A tryptophan on one of the target's helices sits beside an exposed strand, and together they frame the site studied here. The target is an antibiotic biosynthesis monooxygenase from Flavobacteriaceae, and the binder is a 126-residue nanobody. All structures and outcomes here come from computation, not measurement.

Target sequence: MHAIIYKFNVIEDHENDFEIAWEKLTKAFMTYSGGLGSRLHKDSEGNYIAYAQWPDRETWKKAGSKLPENTKKWVKAMKDSSDGTEILHQMDVMNDLLIIK

Starting binder: EVQLVESGGGVVQPGGSLRLSCAASGFTFRSYYMHWVRQAPGKGPEWVSSISQFPNFIIYADSVKGRFTISRDNSKNTLYLQMNSLRPEDTALYYCARTAFLFFGPPFYDWDFDYSSQGTLVTVSS

This is the structural model for those sequences.
Amino acid sequence: MHAIIYKFNVIEDHENDFEIAWEKLTKAFMTYSGGLGSRLHKDSEGNYIAYAQWPDRETWKKAGSKLPENTKKWVKAMKDSSDGTEILHQMDVMNDLLIIK
Amino acid sequence: EVQLVESGGGVVQPGGSLRLSCAASGFTFRSYYMHWVRQAPGKGPEWVSSISQFPNFIIYADSVKGRFTISRDNSKNTLYLQMNSLRPEDTALYYCARTAFLFFGPPFYDWDFDYSSQGTLVTVSS
Repeated sequence: MHAIIYKFNVIEDHENDFEIAWEKLTKAFMTYSGGLGSRLHKDSEGNYIAYAQWPDRETWKKAGSKLPENTKKWVKAMKDSSDGTEILHQMDVMNDLLIIK
Repeated sequence: EVQLVESGGGVVQPGGSLRLSCAASGFTFRSYYMHWVRQAPGKGPEWVSSISQFPNFIIYADSVKGRFTISRDNSKNTLYLQMNSLRPEDTALYYCARTAFLFFGPPFYDWDFDYSSQGTLVTVSS
């Protein structure tokens, strides 16, 4: 299982637009692209950090190409509400002890 | 003013090698994802490779994996593409591009790069 940690530089006063687009797009990845879900976080400095899970790196690599046309507006909305993205880490899941509620 | 200027294109025989360079100026190069894209005659753009800022992340198109190597030198603000074992189907206009946003792997679904160079022609023929 492949996991990625992202940092988003969200534009001041565009936080709500970003959060809506992130949610819509994450759901589309789960429905159409084989995404295993994501969690969005805000750290103590106000940075947006996401953890995302995928079956493997190749599934993630192809994820955007599998999105229906009507979901691509959420890619643009995320791009318009942020001033860049960083991939902080790419990881293989070694042991999974999370509690799912 | 943002500039991306590529060089290193030319004519080469099948099985040969070329090294492309893309010199960046007018922006903080180390803060951007960099990409190589190619466009064959009569076809649409095809993403070739991407490299992250540090770099800690590199991706290749399946058609070039194992033959092409992307690299960057942040101290010289320069992006490179080493192309080995070239084939006639690699003939294309090659250009470099930058993005601040890379969320889904290759930018296949989003051709709206922040800035793209004009391109250098690579011709692979006997």

Numbering is sequential along each chain, not by an antibody scheme. At the start, binder F57 and I59 rest against that tryptophan, target W60, while binder A100 pairs its backbone with the strand at target T85. Each variant makes one mutation in the running best, initially the starting binder.

## Variant 1: D110G

What does D110G do to binding?

Prediction: It weakens binding. Binder D110 has no steady contact with the target, yet the glycine variant cannot be placed with confidence. The contacts do not explain this, though glycine may make the loop too flexible.

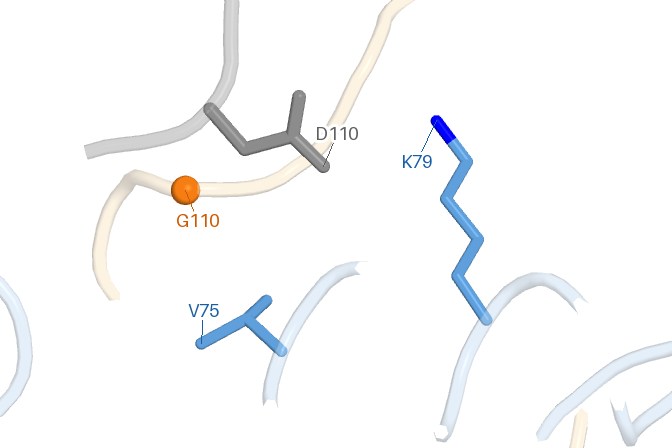
D110G overlaid on the earlier pose, with the old side chain gray, the new residue orange, and target V75 and K79 blue. Here and below, any dashes link polar atoms that lie close in one sampled model; some don't hold up in repeat predictions, and the text doesn't count them.

## Variant 2: Y109L

Does Y109L gain or lose affinity compared with the running best?

Prediction: It loses affinity. Binder Y109 lies against target V75, and with leucine no reliable pose emerges. Leucine is hydrophobic too, so the ring's reach or shape may matter.

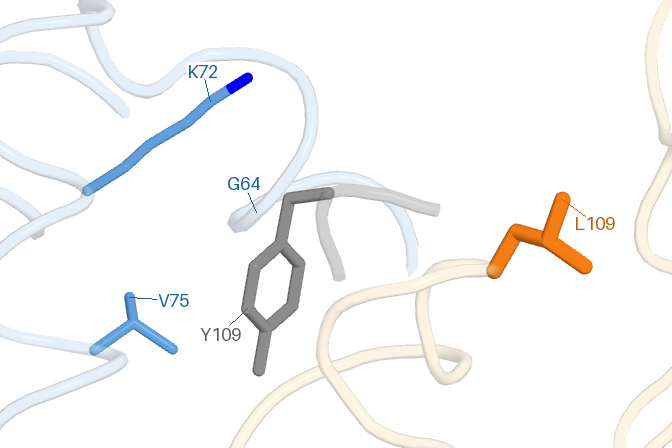
Y109L overlaid on the earlier pose, near target G64, K72 and V75.

## Variant 3: F101L

Before F101L goes on an order sheet, does it hurt binding?

Prediction: Yes, binding suffers. Binder F101 spans target M78 and K79 on a helix and T85 on the strand. The variant has no dependable placement, perhaps because leucine fills that gap poorly.

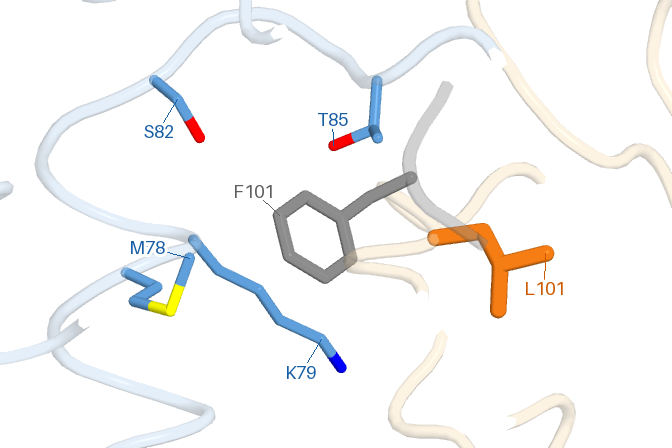
F101L beside target M78, K79, S82 and T85.

## Variant 4: F104A

Is binding tighter, looser or the same with F104A?

Prediction: Tighter. Binder F104 touches target F29, G64 and V75, whereas alanine sits against target F29 and W54. Binder G105 gains a backbone hydrogen bond with target W60, although binder I59 leaves target K61. The smaller side chain probably lets the loop settle closer. F104A is carried forward.

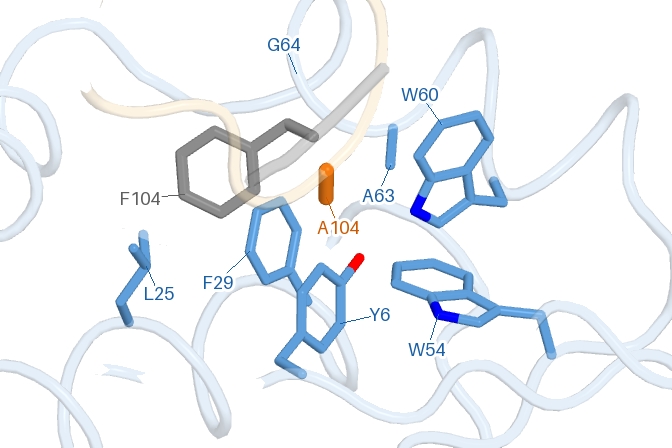
F104A among target residues including F29, W54, W60 and G64.

## Variant 5: F57V

How does F57V affect binding?

Prediction: It weakens binding greatly. Binder F57 covers target W60, I87 and Q90, and valine leaves the pose uncertain. In this running best, the ring's link between helix and strand appears important.

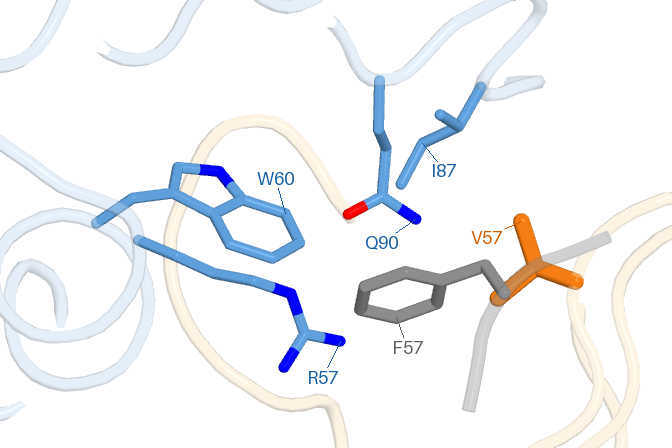
F57V beside target R57, W60, I87 and Q90.

## Variant 6: F108R

Is affinity gained or lost with F108R?

Prediction: It is lost. Arginine keeps the phenylalanine's contacts with target G64 and S65 and adds a hydrogen bond to the target's L67 backbone. Binder A104 also reaches target W60, and binder W111 meets target L67 and P68. However, binder Y33 loses its hold on target T85, and binder W47 leaves target K61. These losses may outweigh the gains.

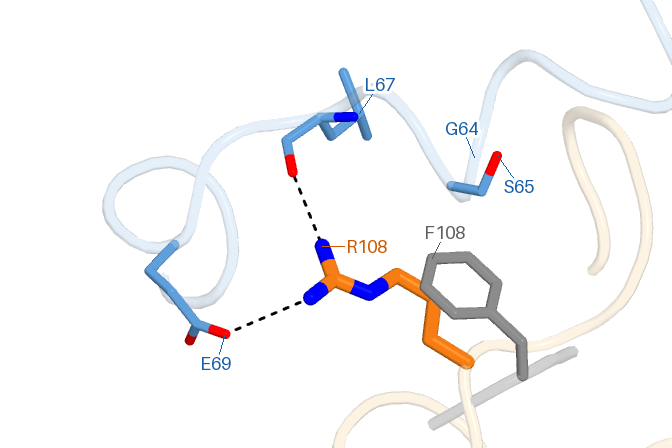
F108R near target G64, S65, L67 and E69.

## Variant 7: Y33G

Would Y33G hurt binding?

Prediction: Yes, severely. Binder Y33 leans on target T85 and hydrogen-bonds to the backbone of target T85 and I87. Glycine removes the whole side chain, presumably leaving too little against the strand, and no convincing pose remains.

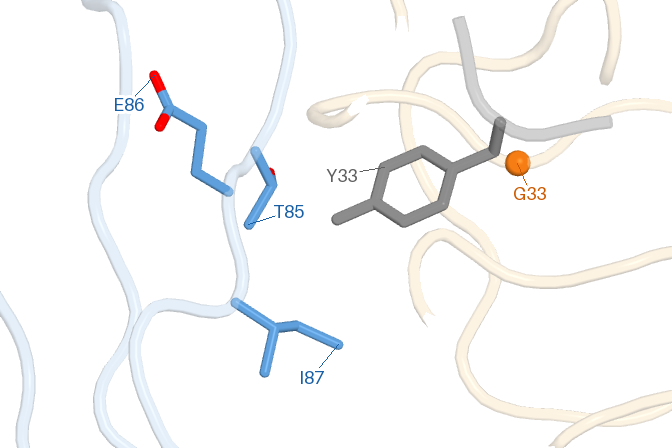
Y33G beside target T85, E86 and I87.

## Variant 8: F57T

What is the verdict on F57T: tighter, looser or the same?

Prediction: Much looser. Threonine is small and polar, probably a poor substitute for a ring lying across target W60, I87 and Q90. The binder's position becomes uncertain.

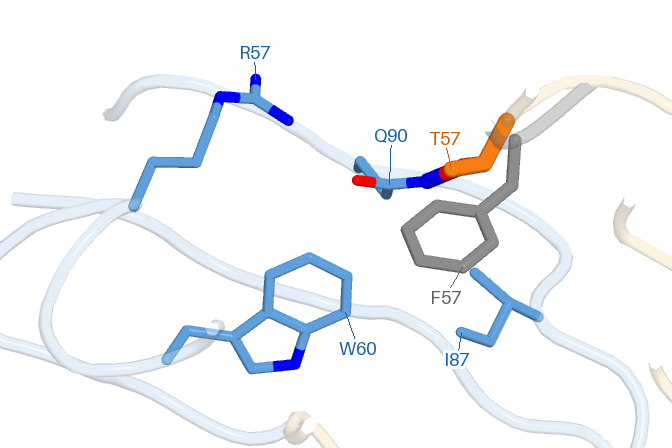
F57T with target R57, W60, I87 and Q90.

## Variant 9: Q53S

What does Q53S do to binding?

Prediction: It weakens binding sharply. Binder Q53 hydrogen-bonds to the backbone of target T85. Serine can form such bonds too but may be too short to reach, and the variant lacks a trustworthy pose.

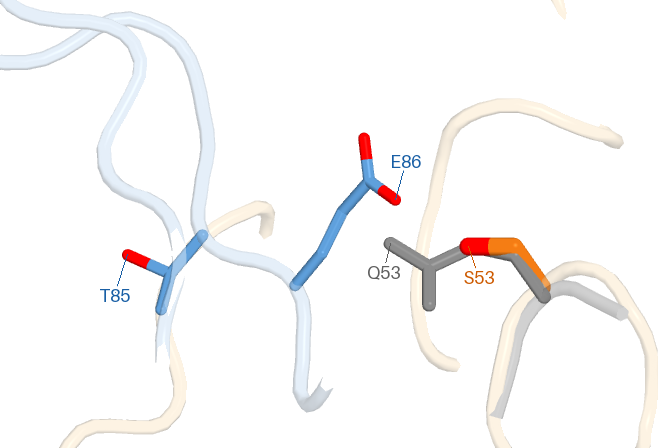
Q53S near target T85 and E86.

## Variant 10: A100R

Does A100R gain or lose affinity?

Prediction: It gains a great deal. Binder A100 holds target T85 through its backbone alone. Arginine keeps that pairing, lies along target D83 and G84, and gives D83 both a salt bridge and a hydrogen bond to its backbone. A long, positive side chain seems well suited to this acidic end of the strand, even though binder W111 leaves target K72. A100R joins F104A in the running best.

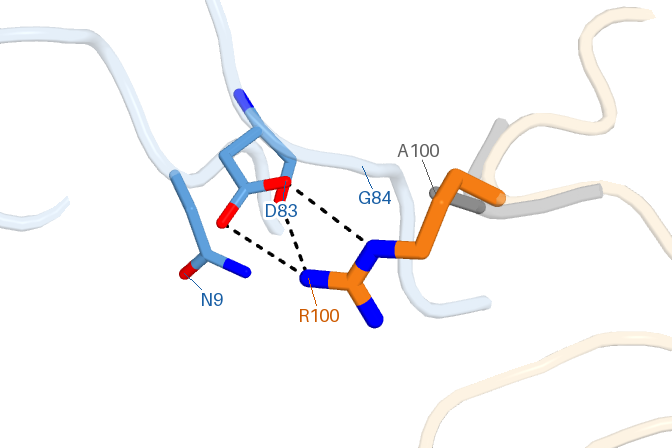
A100R with target N9, D83 and G84.

## Variant 11: G105L

Before G105L is ordered, does it harm binding?

Prediction: Yes, badly. Binder G105 pairs its backbone with target W60. Leucine instead presses against target W60 and K61, and the backbone bonding shifts to target A63 and G64. Binder I59 and F103 gain contacts, but binder P106 leaves target K61 and binder Y33 loses a hydrogen bond to target T85. The added bulk likely displaces the loop.

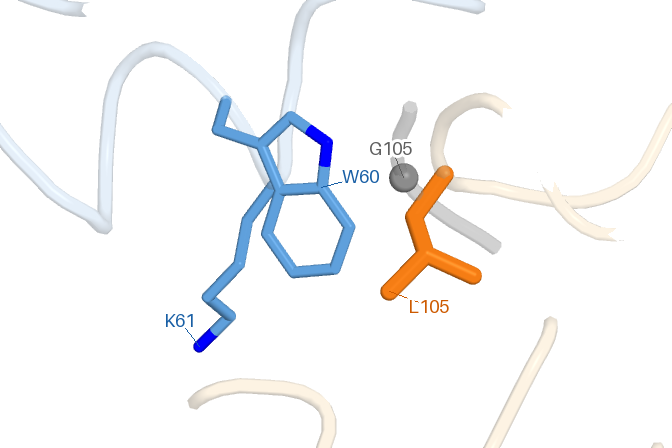
G105L beside target W60 and K61.

## Variant 12: R100S

Does R100S make binding tighter, looser or the same?

Prediction: Far looser. Serine has neither the charge nor the length that binder R100 brings to target D83 and G84. No clear pose survives, although alanine supported one, so the missing salt bridge may be only part of the reason.

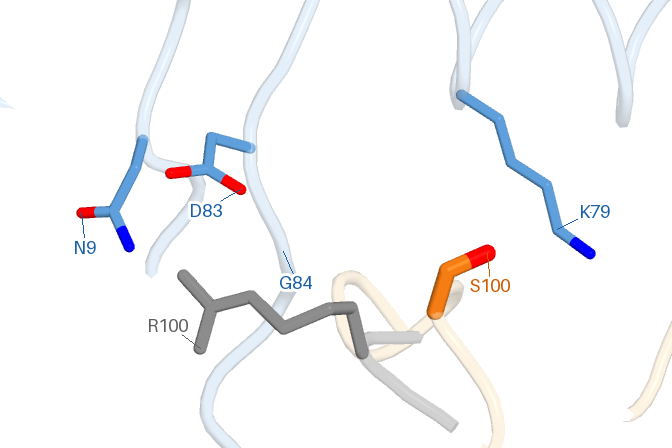
R100S overlaid on the earlier pose, near target N9, K79, D83 and G84.

## Variant 13: Y33F

What happens to binding with Y33F?

Prediction: Nothing notable; it holds steady. Losing the hydroxyl removes the hydrogen bonds to target T85 and I87, but the ring rests on both. Binder F103 also gains target F8, and binder W111 regains target K72. Taken with Y33G, this suggests that the ring matters more than the hydroxyl. The running best keeps Y33.

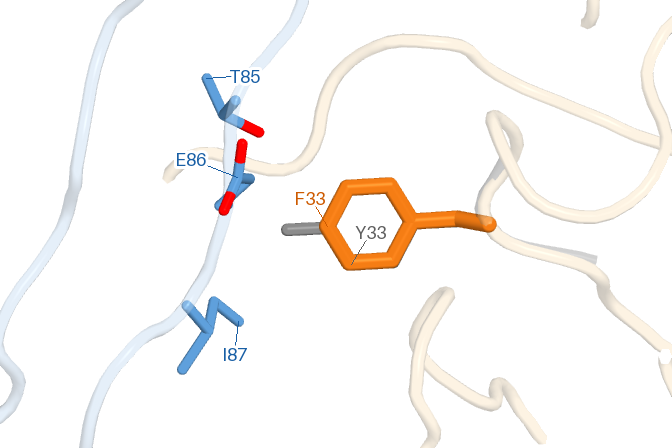
Y33F beside target T85, E86 and I87.

## Variant 14: F101W

Does affinity rise or fall with F101W?

Prediction: Neither; it is about the same. Like phenylalanine, tryptophan covers target K79, D83, G84 and T85, and it trades packing against target S82 for a hydrogen bond. Gains elsewhere, including a salt bridge from binder D112 to target K79, bring no clear advantage. Either aromatic seems to fit, and F101 stays.

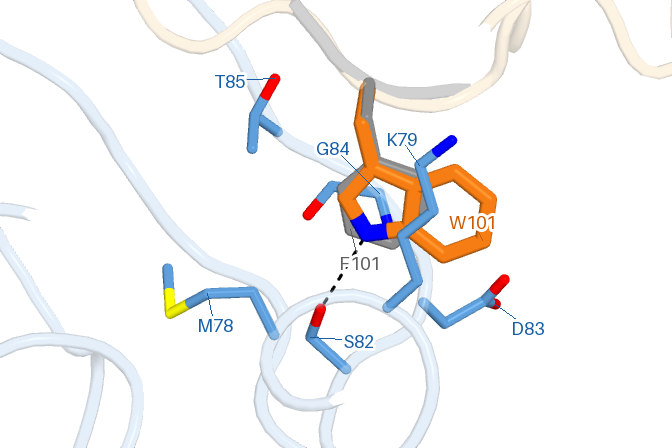
F101W among target M78, K79 and S82 through T85.

## Variant 15: F101L

With F104A and A100R in place, does F101L hurt binding?

Prediction: Yes, heavily. Binder F101 now lies across target K79 and S82 through T85, and leucine again gives no reliable pose. Since tryptophan is tolerated, this patch appears to need a broad, flat side chain.

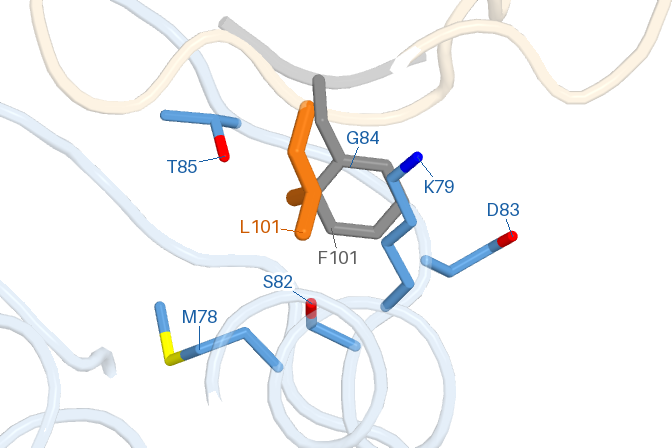
F101L among target M78, K79 and S82 through T85.

## Variant 16: D110N

What is the verdict on D110N: tighter, looser or the same?

Prediction: The same. Binder D110 only grazes target K72, and asparagine merely brushes target F29, G64 and V75. The charge seems dispensable, so the earlier loss with glycine may reflect loop shape. D110 stays.

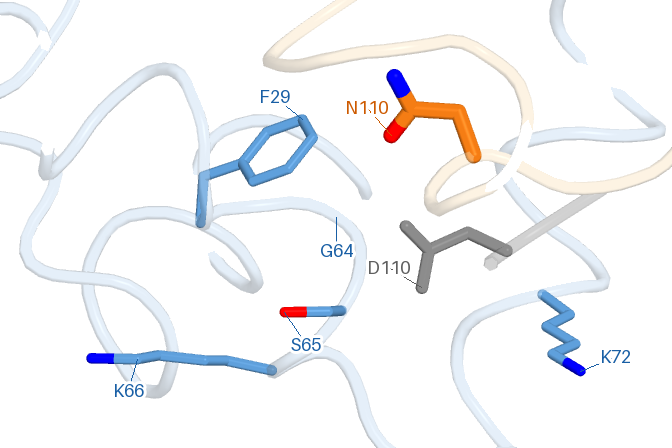
D110N near target F29, G64, S65, K66 and K72.

## Variant 17: R100G

How does R100G affect binding?

Prediction: It weakens binding greatly. Glycine gives up the arginine's side-chain contacts with target D83 and G84, and the binder cannot be placed reliably. Added flexibility may also unsettle the backbone pairing with target T85.

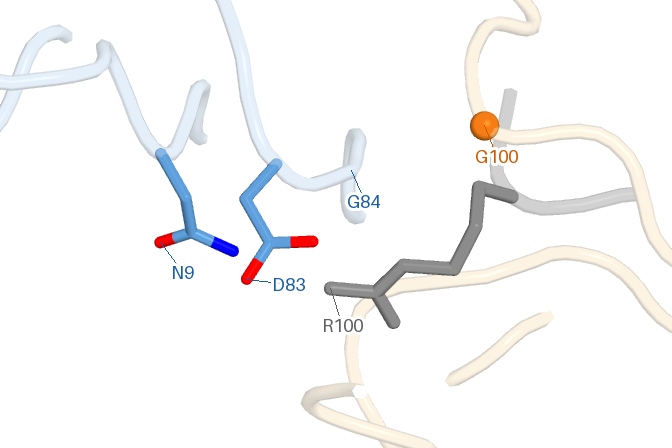
R100G with target N9, D83 and G84.

## Variant 18: F57V

With F104A and A100R in place, does F57V gain or lose affinity?

Prediction: It gains affinity. Valine keeps the ring's contacts with target I87 and Q90 but not W60. Binder I59 returns to target K61, and binder D112 forms a salt bridge with target K79. Only A100R separates this sequence from variant 5, so the arginine may anchor the binder well enough for a smaller residue to improve the fit. F57V is carried forward.

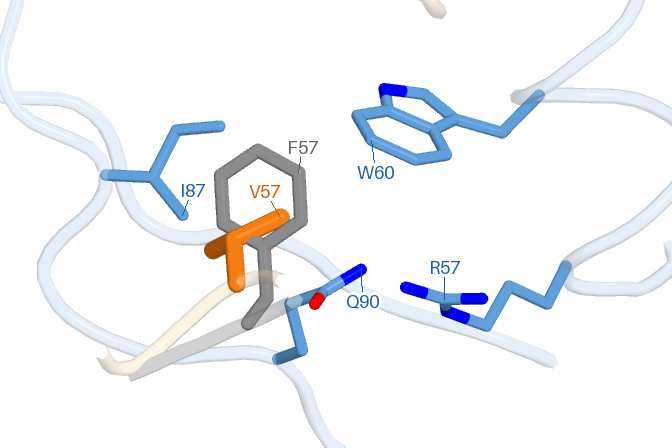
F57V beside target R57, W60, I87 and Q90.

## Variant 19: F101I

Would F101I hurt binding?

Prediction: Yes, severely. Isoleucine replaces the ring spanning target K79 and S82 through T85, and the pose becomes uncertain. As with leucine, hydrophobicity alone seems insufficient.

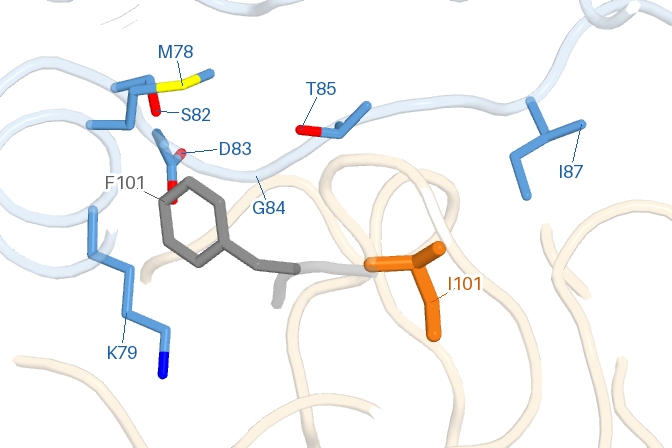
F101I among target M78, K79, S82 through T85, and I87.

## The overall best

The best design carries F57V, A100R and F104A. It is predicted to bind far better than the start, with a confidently modelled interface.

Final binder: EVQLVESGGGVVQPGGSLRLSCAASGFTFRSYYMHWVRQAPGKGPEWVSSISQFPNVIIYADSVKGRFTISRDNSKNTLYLQMNSLRPEDTALYYCARTRFLFAGPPFYDWDFDYSSQGTLVTVSS

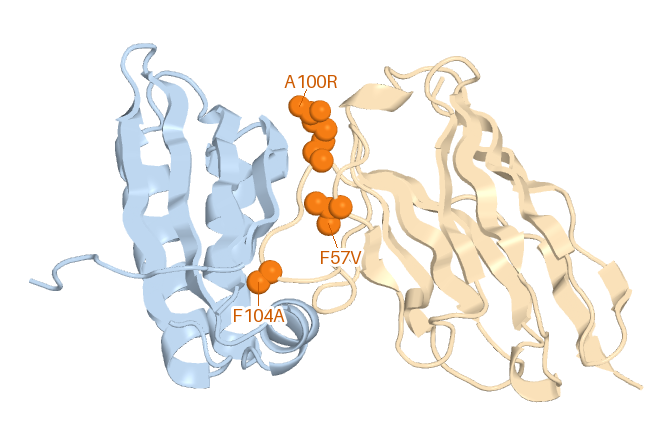
The final complex, with the target pale blue, the binder pale orange and the side chains that differ from the start as orange spheres.

## What this target wants

The predictions favor a firm hold on the target strand from D83 to I87. On the binder, that means arginine at 100 facing target D83, phenylalanine or tryptophan at 101 between helix and strand, an aromatic ring at 33, and glutamine at 53 reaching the backbone of target T85.

Near target W60 they favor small residues: alanine at binder 104 and glycine at 105, whose backbones bond with the helix. Binder 57 needs a hydrophobic side chain against target I87 and Q90, with valine preferred to phenylalanine only when R100 is present.

The predictions argue against leucine or isoleucine at binder 101, serine or glycine at 100, leucine at 105 or 109, arginine at 108, and glycine at 33 or 110. They also caution against adding contacts elsewhere if doing so loosens the binder's hold on the strand.